# Minibinder design against the flagellar secretion chaperone FliS

The target was FliS from Pseudomonadota.

Target sequence: MTGYQSYQGNQIEGAGPLGLILLTYDALYKSLGRAKLSIENSDYYSEAEHTGRALEAVIELTTSLNMDAGGEVARNLANLYSYMTTRLTENMCQQSTDGIDEVMQLVATLREGWESLNQNQQKKSVSQPSQPRSHSQLQTASLAYAA

Starting binder: KKKKKKKKKLAKKGGGDLTPEDVKELLRIVLDFFKQNPEYAEMFITFNRKKRDKFKELLKLRKEILEARYSGDKEKMKEAIKKYLKKQEELMS

Predicted starting complex, target first:
């Protein structure tokens, strides 16, 4: 379990844990935007589908929190996600864009925070030597001695 | 003193009882933490299939709210929403 992601090294770096969070935020924001447009067009069948997909994304974000290791910040994020689901659920009864607009702004602002973390992690990854050198060094040393 | 009052309010509240002002302050705290502690990024992330399956029960309860909305039965809708929010609080605690 814990080692799986580390030895799939030929994966795109955007597919790491932070990349998956950002993709989930993008899906959440898109679903909310589509739900908003559906309400504006009085298409309440589509609104229900898109809001459902938005709630699935919030559930993914909530269950991706490490409550044991994340401390107070993980609890604060969980509270923000709980607010999103509460607001979206209450908004379903109103057939209004107000709750969706509020949650979309919250999602966009949080995404900017995660994006900054992801960019900083990529900078660290580029600056660190990541390749093992032990095999190459042994091969070269063997050739040089020609014994 | 005003910030002391807000901190007491946040400490007593569950996630679903937050006001929009509480949310703005909570958001600021989280984003400031991200800026000052970028090395913590992966500590907040885990994958828990069992917990995810439990939270997906909320999607079934949402279906009940939609059915009540389409039927026009306001009492049914109030009851379905109460059931949804109660389950959400249980899962978030």
């Amino acid at each position: 379990m814990t080692g799986y992601q580390s030895y799939q090294g030929n994966q795109i770096e955007g597919a790491g844990p932070l990349g998956l969070i950002l993709l989930t935020y993008d899906a959440l924001y898109k679903s909310l935007g589509r739900a908003k447009l559906s309400i504006e067009n009085s298409d309440y069948y589509s609104e229900a589908e898109h809001t459902g997909r938005a709630l699935e994304a919030v559930i993914e974000l909530t269950t991706s929190l490490n409550m044991d290791a994340g401390g107070e910040v993980a609890r604060n994020l969980a509270n923000l996600y709980s607010y999103m689901t509460t607001r979206l659920t209450e908004n379903m009864c109103q057939q209004s864009t107000d709750g969706i607009d509020e949650v979309m702004q919250l999602v966009a602002t949080l995404r900017e925070g995660w994006e900054s973390l992801n960019q900083n992690q990529q900078k660290k990854s580029v600056s660190q030597p990541s390749q093992p050198r032990s095999h190459s060094q042994l091969q070269t040393a063997s050739l040089a001695y020609a014994a | 003193k005003k910030k002391k009052k807000k901190k007491k309010k946040l400490a007593k509240k569950g996630g679903g009882d937050l006001t929009p002002e509480d949310v703005k302050e909570l958001l600021r705290i989280v984003l400031d933490f991200f800026k000052q502690n970028p090395e913590y990024a992966e500590m907040f992330i885990t994958f828990n299939r069992k917990k995810r399956d439990k939270f997906k029960e909320l999607l079934k309860l949402r279906k009940e709210i939609l059915e009540a909305r389409y039927s026009g039965d306001k009492e049914k809708m109030k009851e379905a929403i109460k059931k949804y929010l109660k389950k959400q609080e249980e899962l978030m605690s």

All structures and binding effects here were computed, not measured, and may be mistaken.

## Binder helix 2, the preceding loop and their paired sites

The first design, L26Y/I81V, was disfavored by the calculation relative to the starting binder, which remained the working design. Y26 kept the leucine's contacts with target N76 and L80 and added a hydrogen bond to N79, while V81 settled against target T89 and C93. These apparent gains do not explain the decline.

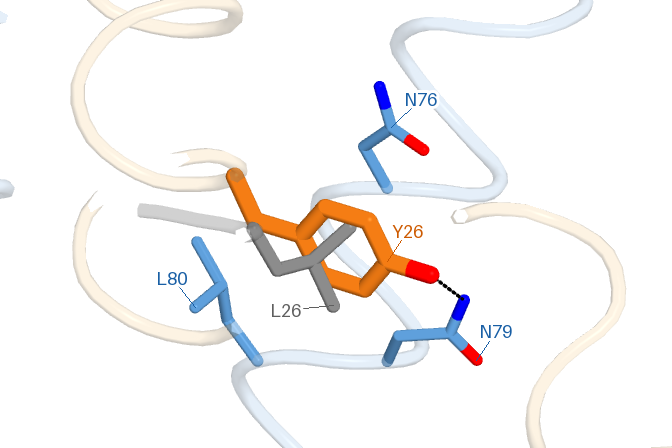
Binder L26Y beside target N76, N79 and L80, with the old side chain gray, the new one orange and target residues blue. Only one of the repeated predictions is pictured each time, with dashes for its possible hydrogen bonds; the text goes by what most predictions agree on, which may be fewer bonds.

P20E/R52L underperformed in silico and was dropped. E20 put a negative charge near target E102, and L52 gave up the arginine's salt bridge to target E60 and its contact with T63. Either charge repulsion or the lost pairing could have been responsible.

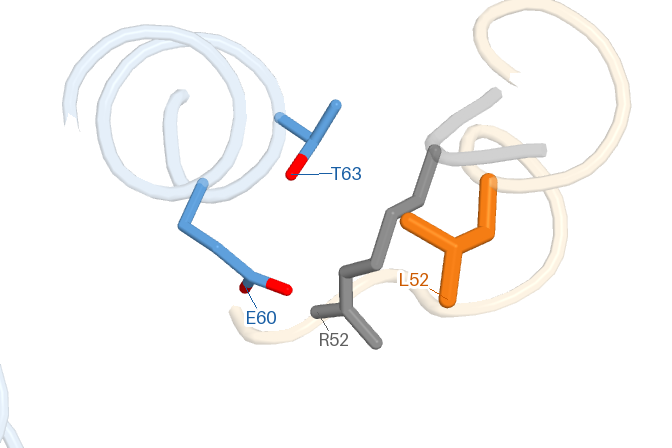
Binder R52L with target E60 and T63.

G15A left predicted binding about the same and was not kept. The added methyl group let this loop residue rest on target S82, while binder R69 lost a hydrogen bond to the backbone of target M92.

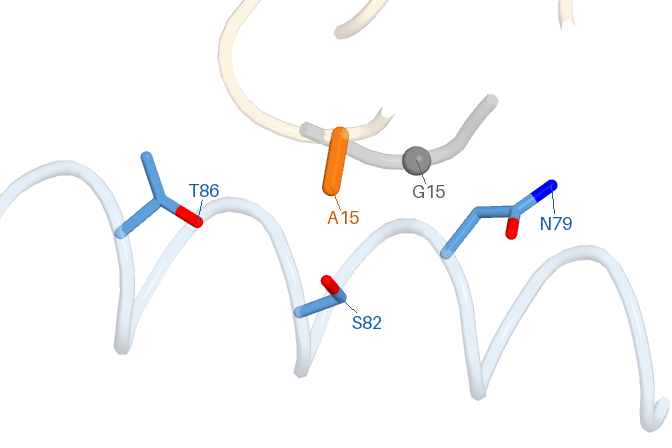
Binder G15A with target N79, S82 and T86.

F44L/R52T tied with the working design by the score and was set aside. In helix 3, L44 preserved the backbone hydrogen bond to target N66 and the contacts with G70, V73 and W114, adding A74. T52 lost the bridge to target E60, so that bridge seems dispensable, unless L44 compensated.

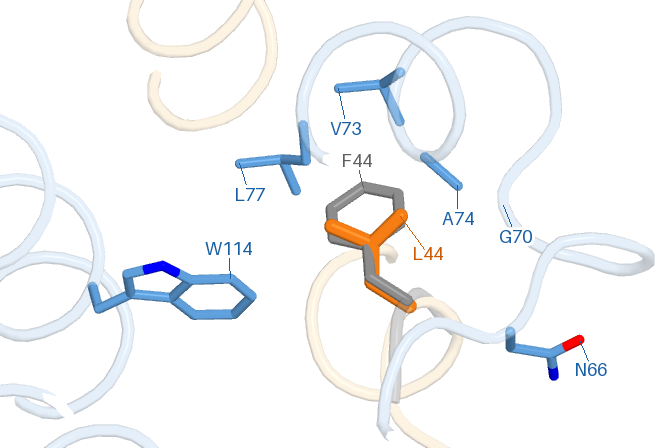
Binder F44L among target N66, G70, V73, A74, L77 and W114.

L18I/E42S was about as likely to bind as the working design, by the model, and was not adopted. Isoleucine covered target N79 and Y83 as leucine had, consistent with their similar size and hydrophobicity. S42 gave up a hydrogen bond to target Q121 at no evident net cost.

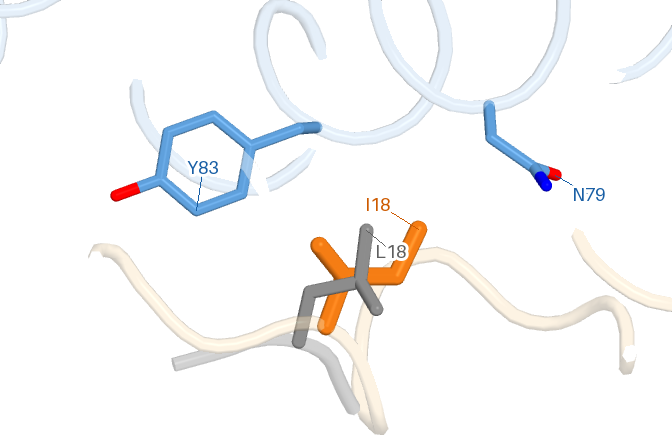
Binder L18I with target N79 and Y83.

L18Q/L31S was predicted to weaken binding greatly and was discarded. Q18 largely withdrew from target N79 and Y83, whereas position 31 was peripheral before and after. Since isoleucine had been tolerated, position 18 probably needs a nonpolar side chain, though S31 may also have disturbed helix 2.

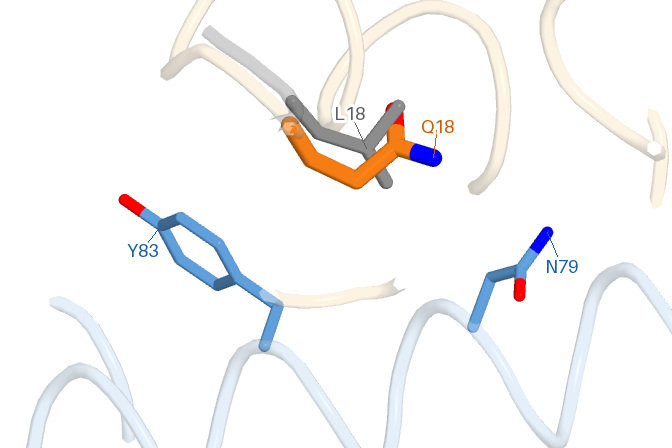
Binder L18Q with target N79 and Y83.

The calculation was indifferent to P20F/L85H, so the working design stood. F20 reached target Y83, E102 and L106, which proline had at most grazed, and H85 retained the leucine's contact with target T86. Covering more surface brought no net advantage.

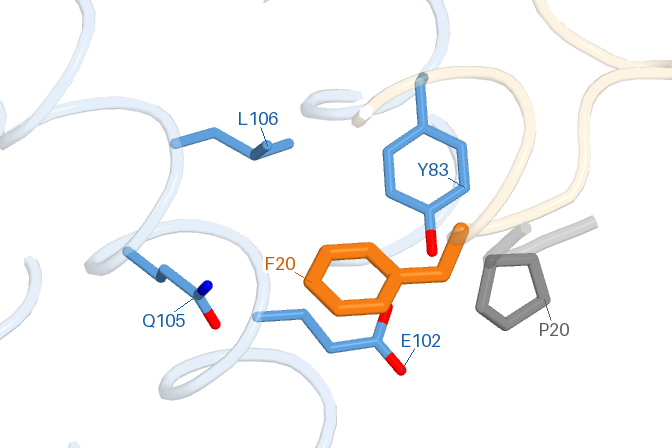
Binder P20F with target Y83, E102, Q105 and L106.

## Binder helix 3 and the loops

P38E/I65L performed on a par with the working design in silico and was not retained. Unlike the marginal proline, E38 lay against target L117 and hydrogen-bonded to N120. L65 loosened the isoleucine's hold on target M92, so gain and loss may have cancelled.

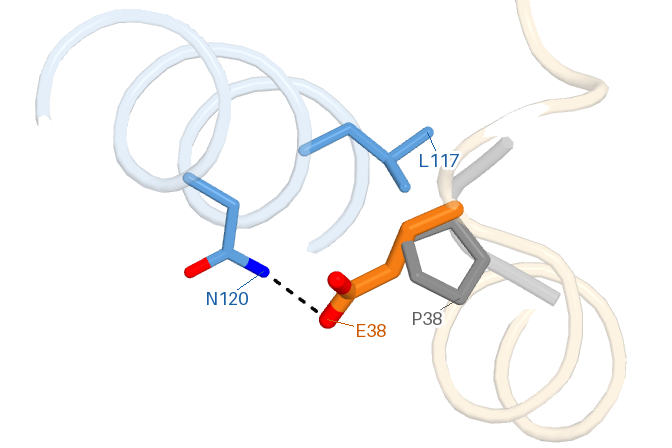
Binder P38E with target L117 and N120.

F44M was predicted to strengthen binding and became the working design. Methionine kept the backbone bond to target N66 and the contacts with V73 and W114, but left G70. Nearby, binder F34 gained contact with target L77. A flexible, unbranched side chain may fit this hydrophobic site better than phenylalanine; leucine had been tested only alongside another mutation.

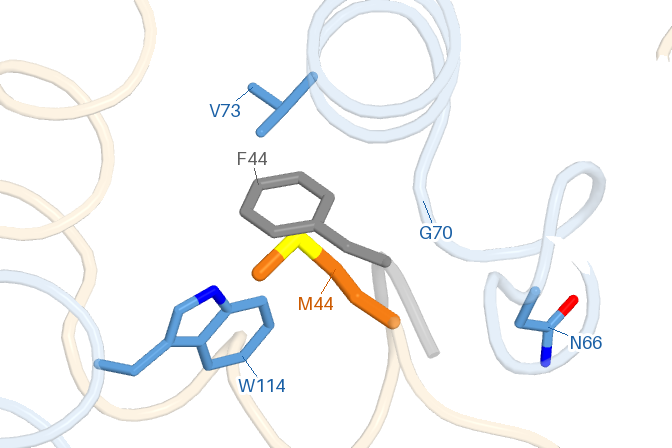
Binder F44M with target N66, G70, V73 and W114.

V30P/I45V was inferior by the score and was dropped. The shorter V45 still met target P17, I21 and W114 but lost L18. P30 added target V73 to the valine's contacts with N76 and L77, yet proline cannot donate the backbone hydrogen bond a helix needs. Helix strain and thinner packing are both plausible causes.

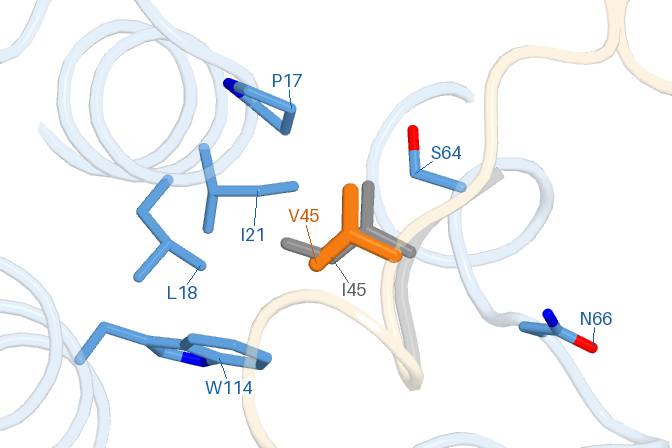
Binder I45V with target P17, L18, I21, S64, N66 and W114.

G16S made no real difference to the predicted binding and was not carried forward. Like the glycine before it, this loop serine only skimmed target T86.

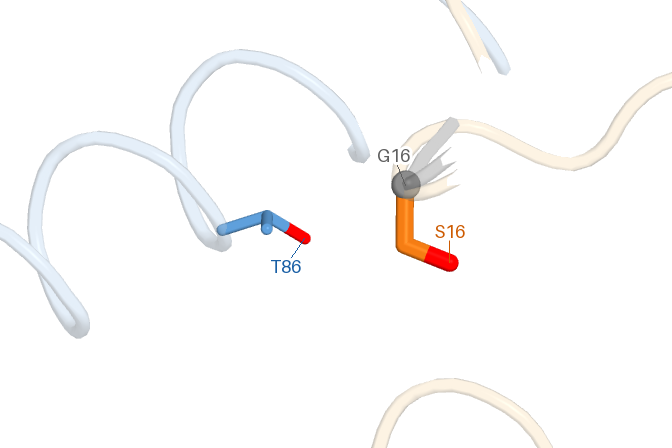
Binder G16S near target T86.

P38D/K51M was much less likely to bind, by the model, and was discarded. D38 hydrogen-bonded to target N120 and, through the backbone, to Q121, while M51 kept the lysine's contact with target T63. The contacts do not account for so large a drop, and the earlier tolerance of E38 argues against blaming negative charge there alone.

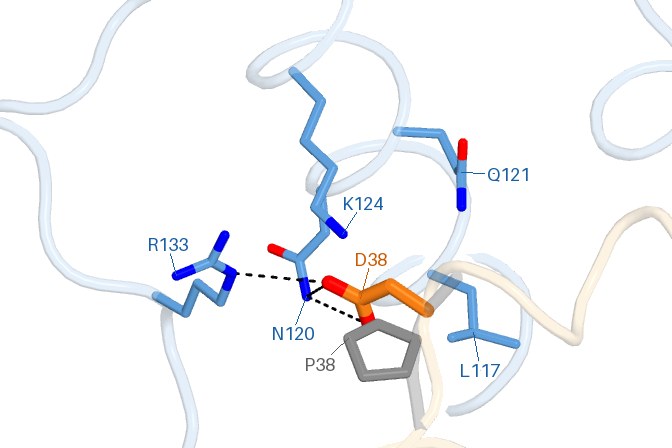
Binder P38D with target L117, N120, Q121, K124 and R133.

## Binder helices 4 and 5 and their paired sites

M43E/R62F outperformed the working design in silico and replaced it. Position 43 kept its backbone hydrogen bond to target N66. R62 had touched target G52 and hydrogen-bonded to the backbone of A48; F62 instead spread over target T51, G52, L55 and M92. Glycine leaves room on a helix surface that a flat ring can fill, making F62 the likelier contributor, although it was not tested alone.

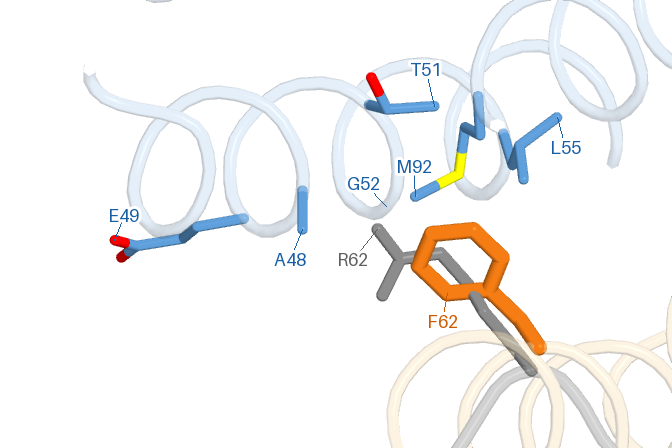
Binder R62F with target A48, T51, G52, L55 and M92.

K7N/F55L was strongly disfavored by the calculation and was not kept. Position 7, in helix 1, stayed at the fringe near target E72. Binder L55 touched target I59 but abandoned T62 and T63, which the phenylalanine had covered. The smaller side chain may have underfilled this site, though removing a positive charge near E72 could also matter.

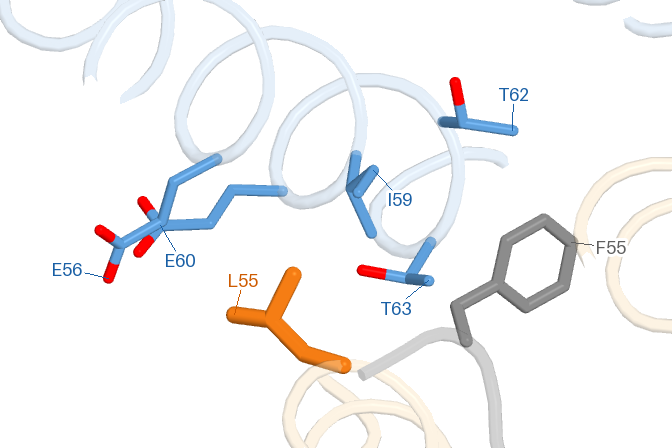
Binder F55L with target I59, T62 and T63.

K7E/L58Y underperformed by a wide margin in silico and was dropped. E7 remained only loosely associated with target E72. Y58 met target I59 as leucine had, but binder F55 lost target T62 and T63, suggesting crowding by the tyrosine. This design and the previous one both lost those contacts and both removed K7, so the two explanations cannot be separated.

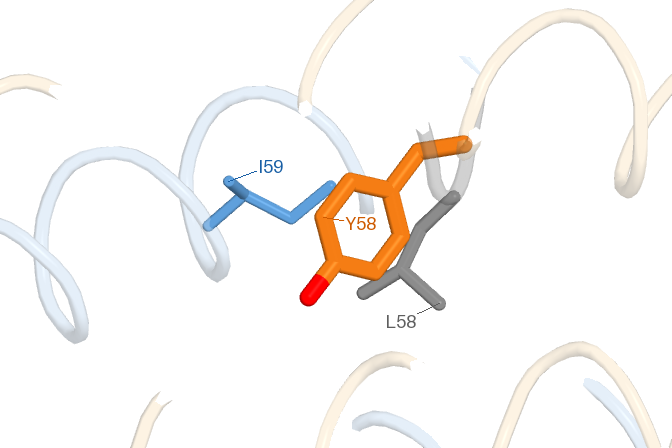
Binder L58Y beside target I59.

E39Y/Q88V was predicted to weaken binding, leaving the working design unchanged. Y39 gained contact with target N120 and K124, where glutamate had been peripheral. V88 touched target I59 but could not replace the glutamine's hydrogen bonds to S82 and T85. Leaving those hydroxyls without their partner may have outweighed the new packing.

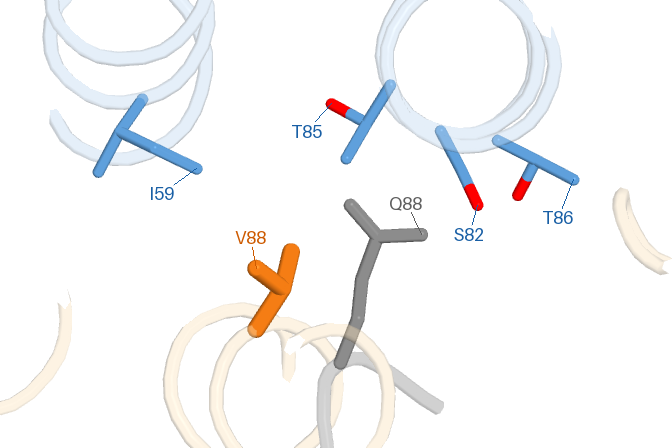
Binder Q88V with target I59, S82, T85 and T86.

R69N/I81Q was less likely to bind, by the model, and was set aside. The short, neutral N69 lost the salt bridge to target E47 and most of the contact with target M92. Q81 drew away from target T89, where isoleucine had rested. Either loss could explain the result.

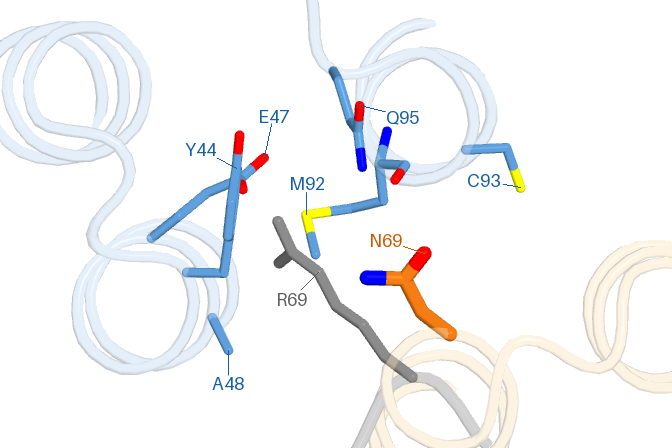
Binder R69N with target Y44, E47, A48, M92 and C93.

L66H/Y84M was superior by the score and became the working design. H66 kept the leucine's contact with target A48, added Y45 and hydrogen-bonded to E49, which suits a ring that is both flat and polar. M84 retained the tyrosine's contact with target T89 but not T85. Elsewhere, binder R49 formed a salt bridge with target E60. Neither mutation was tested separately.

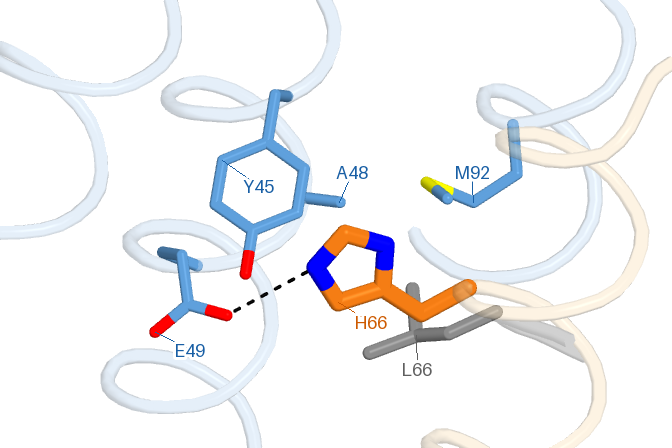
Binder L66H with target Y45, A48, E49 and M92.

## The interface as a whole

The best design carried M43E/F44M/R62F/L66H/Y84M. It was strongly favored over the starting binder by the calculation, and its interface was predicted with confidence.

Final binder: KKKKKKKKKLAKKGGGDLTPEDVKELLRIVLDFFKQNPEYAEEMITFNRKKRDKFKELLKLFKEIHEARYSGDKEKMKEAIKKMLKKQEELMS

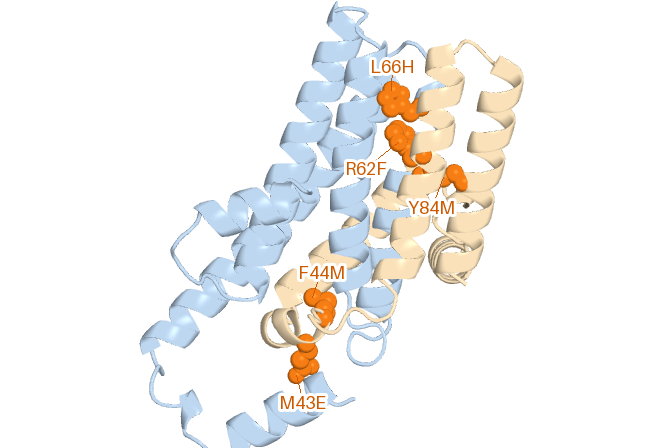
The final complex, with the target pale blue, the binder pale orange and side chains that differ from the start as orange spheres.

On one side of FliS, the predictions favor hydrophobic coverage. Binder L18 or I18 lay over target Y83, while binder V23, L26, L27, V30, F33 and F34 covered the surface including target V73, L77, L80, L106 and L110. Binder M44 and I45 met target W114, with backbone hydrogen bonds from binder 44 and 46 to target N66 and S64. Methionine at 44 was the only improvement shown by a lone mutation.

Along helices 4 and 5, the predictions favor aromatic rings flanked by polar partners: binder F55 over target T62 and T63, F62 over target G52 and L55, and H66 by target Y45 and E49. They also support keeping binder R69 for target E47, Q88 for target S82, and I81 against target T89, although this evidence came from paired mutations.

With the same caveat, the predictions argue against a polar residue at binder 18, an acid at 20, proline at 30, smaller side chains at 45 or 55, added bulk at 58, and replacing K7. Extra contacts at the rim, as at binder 15, 20 and 38, did not reliably improve predicted binding.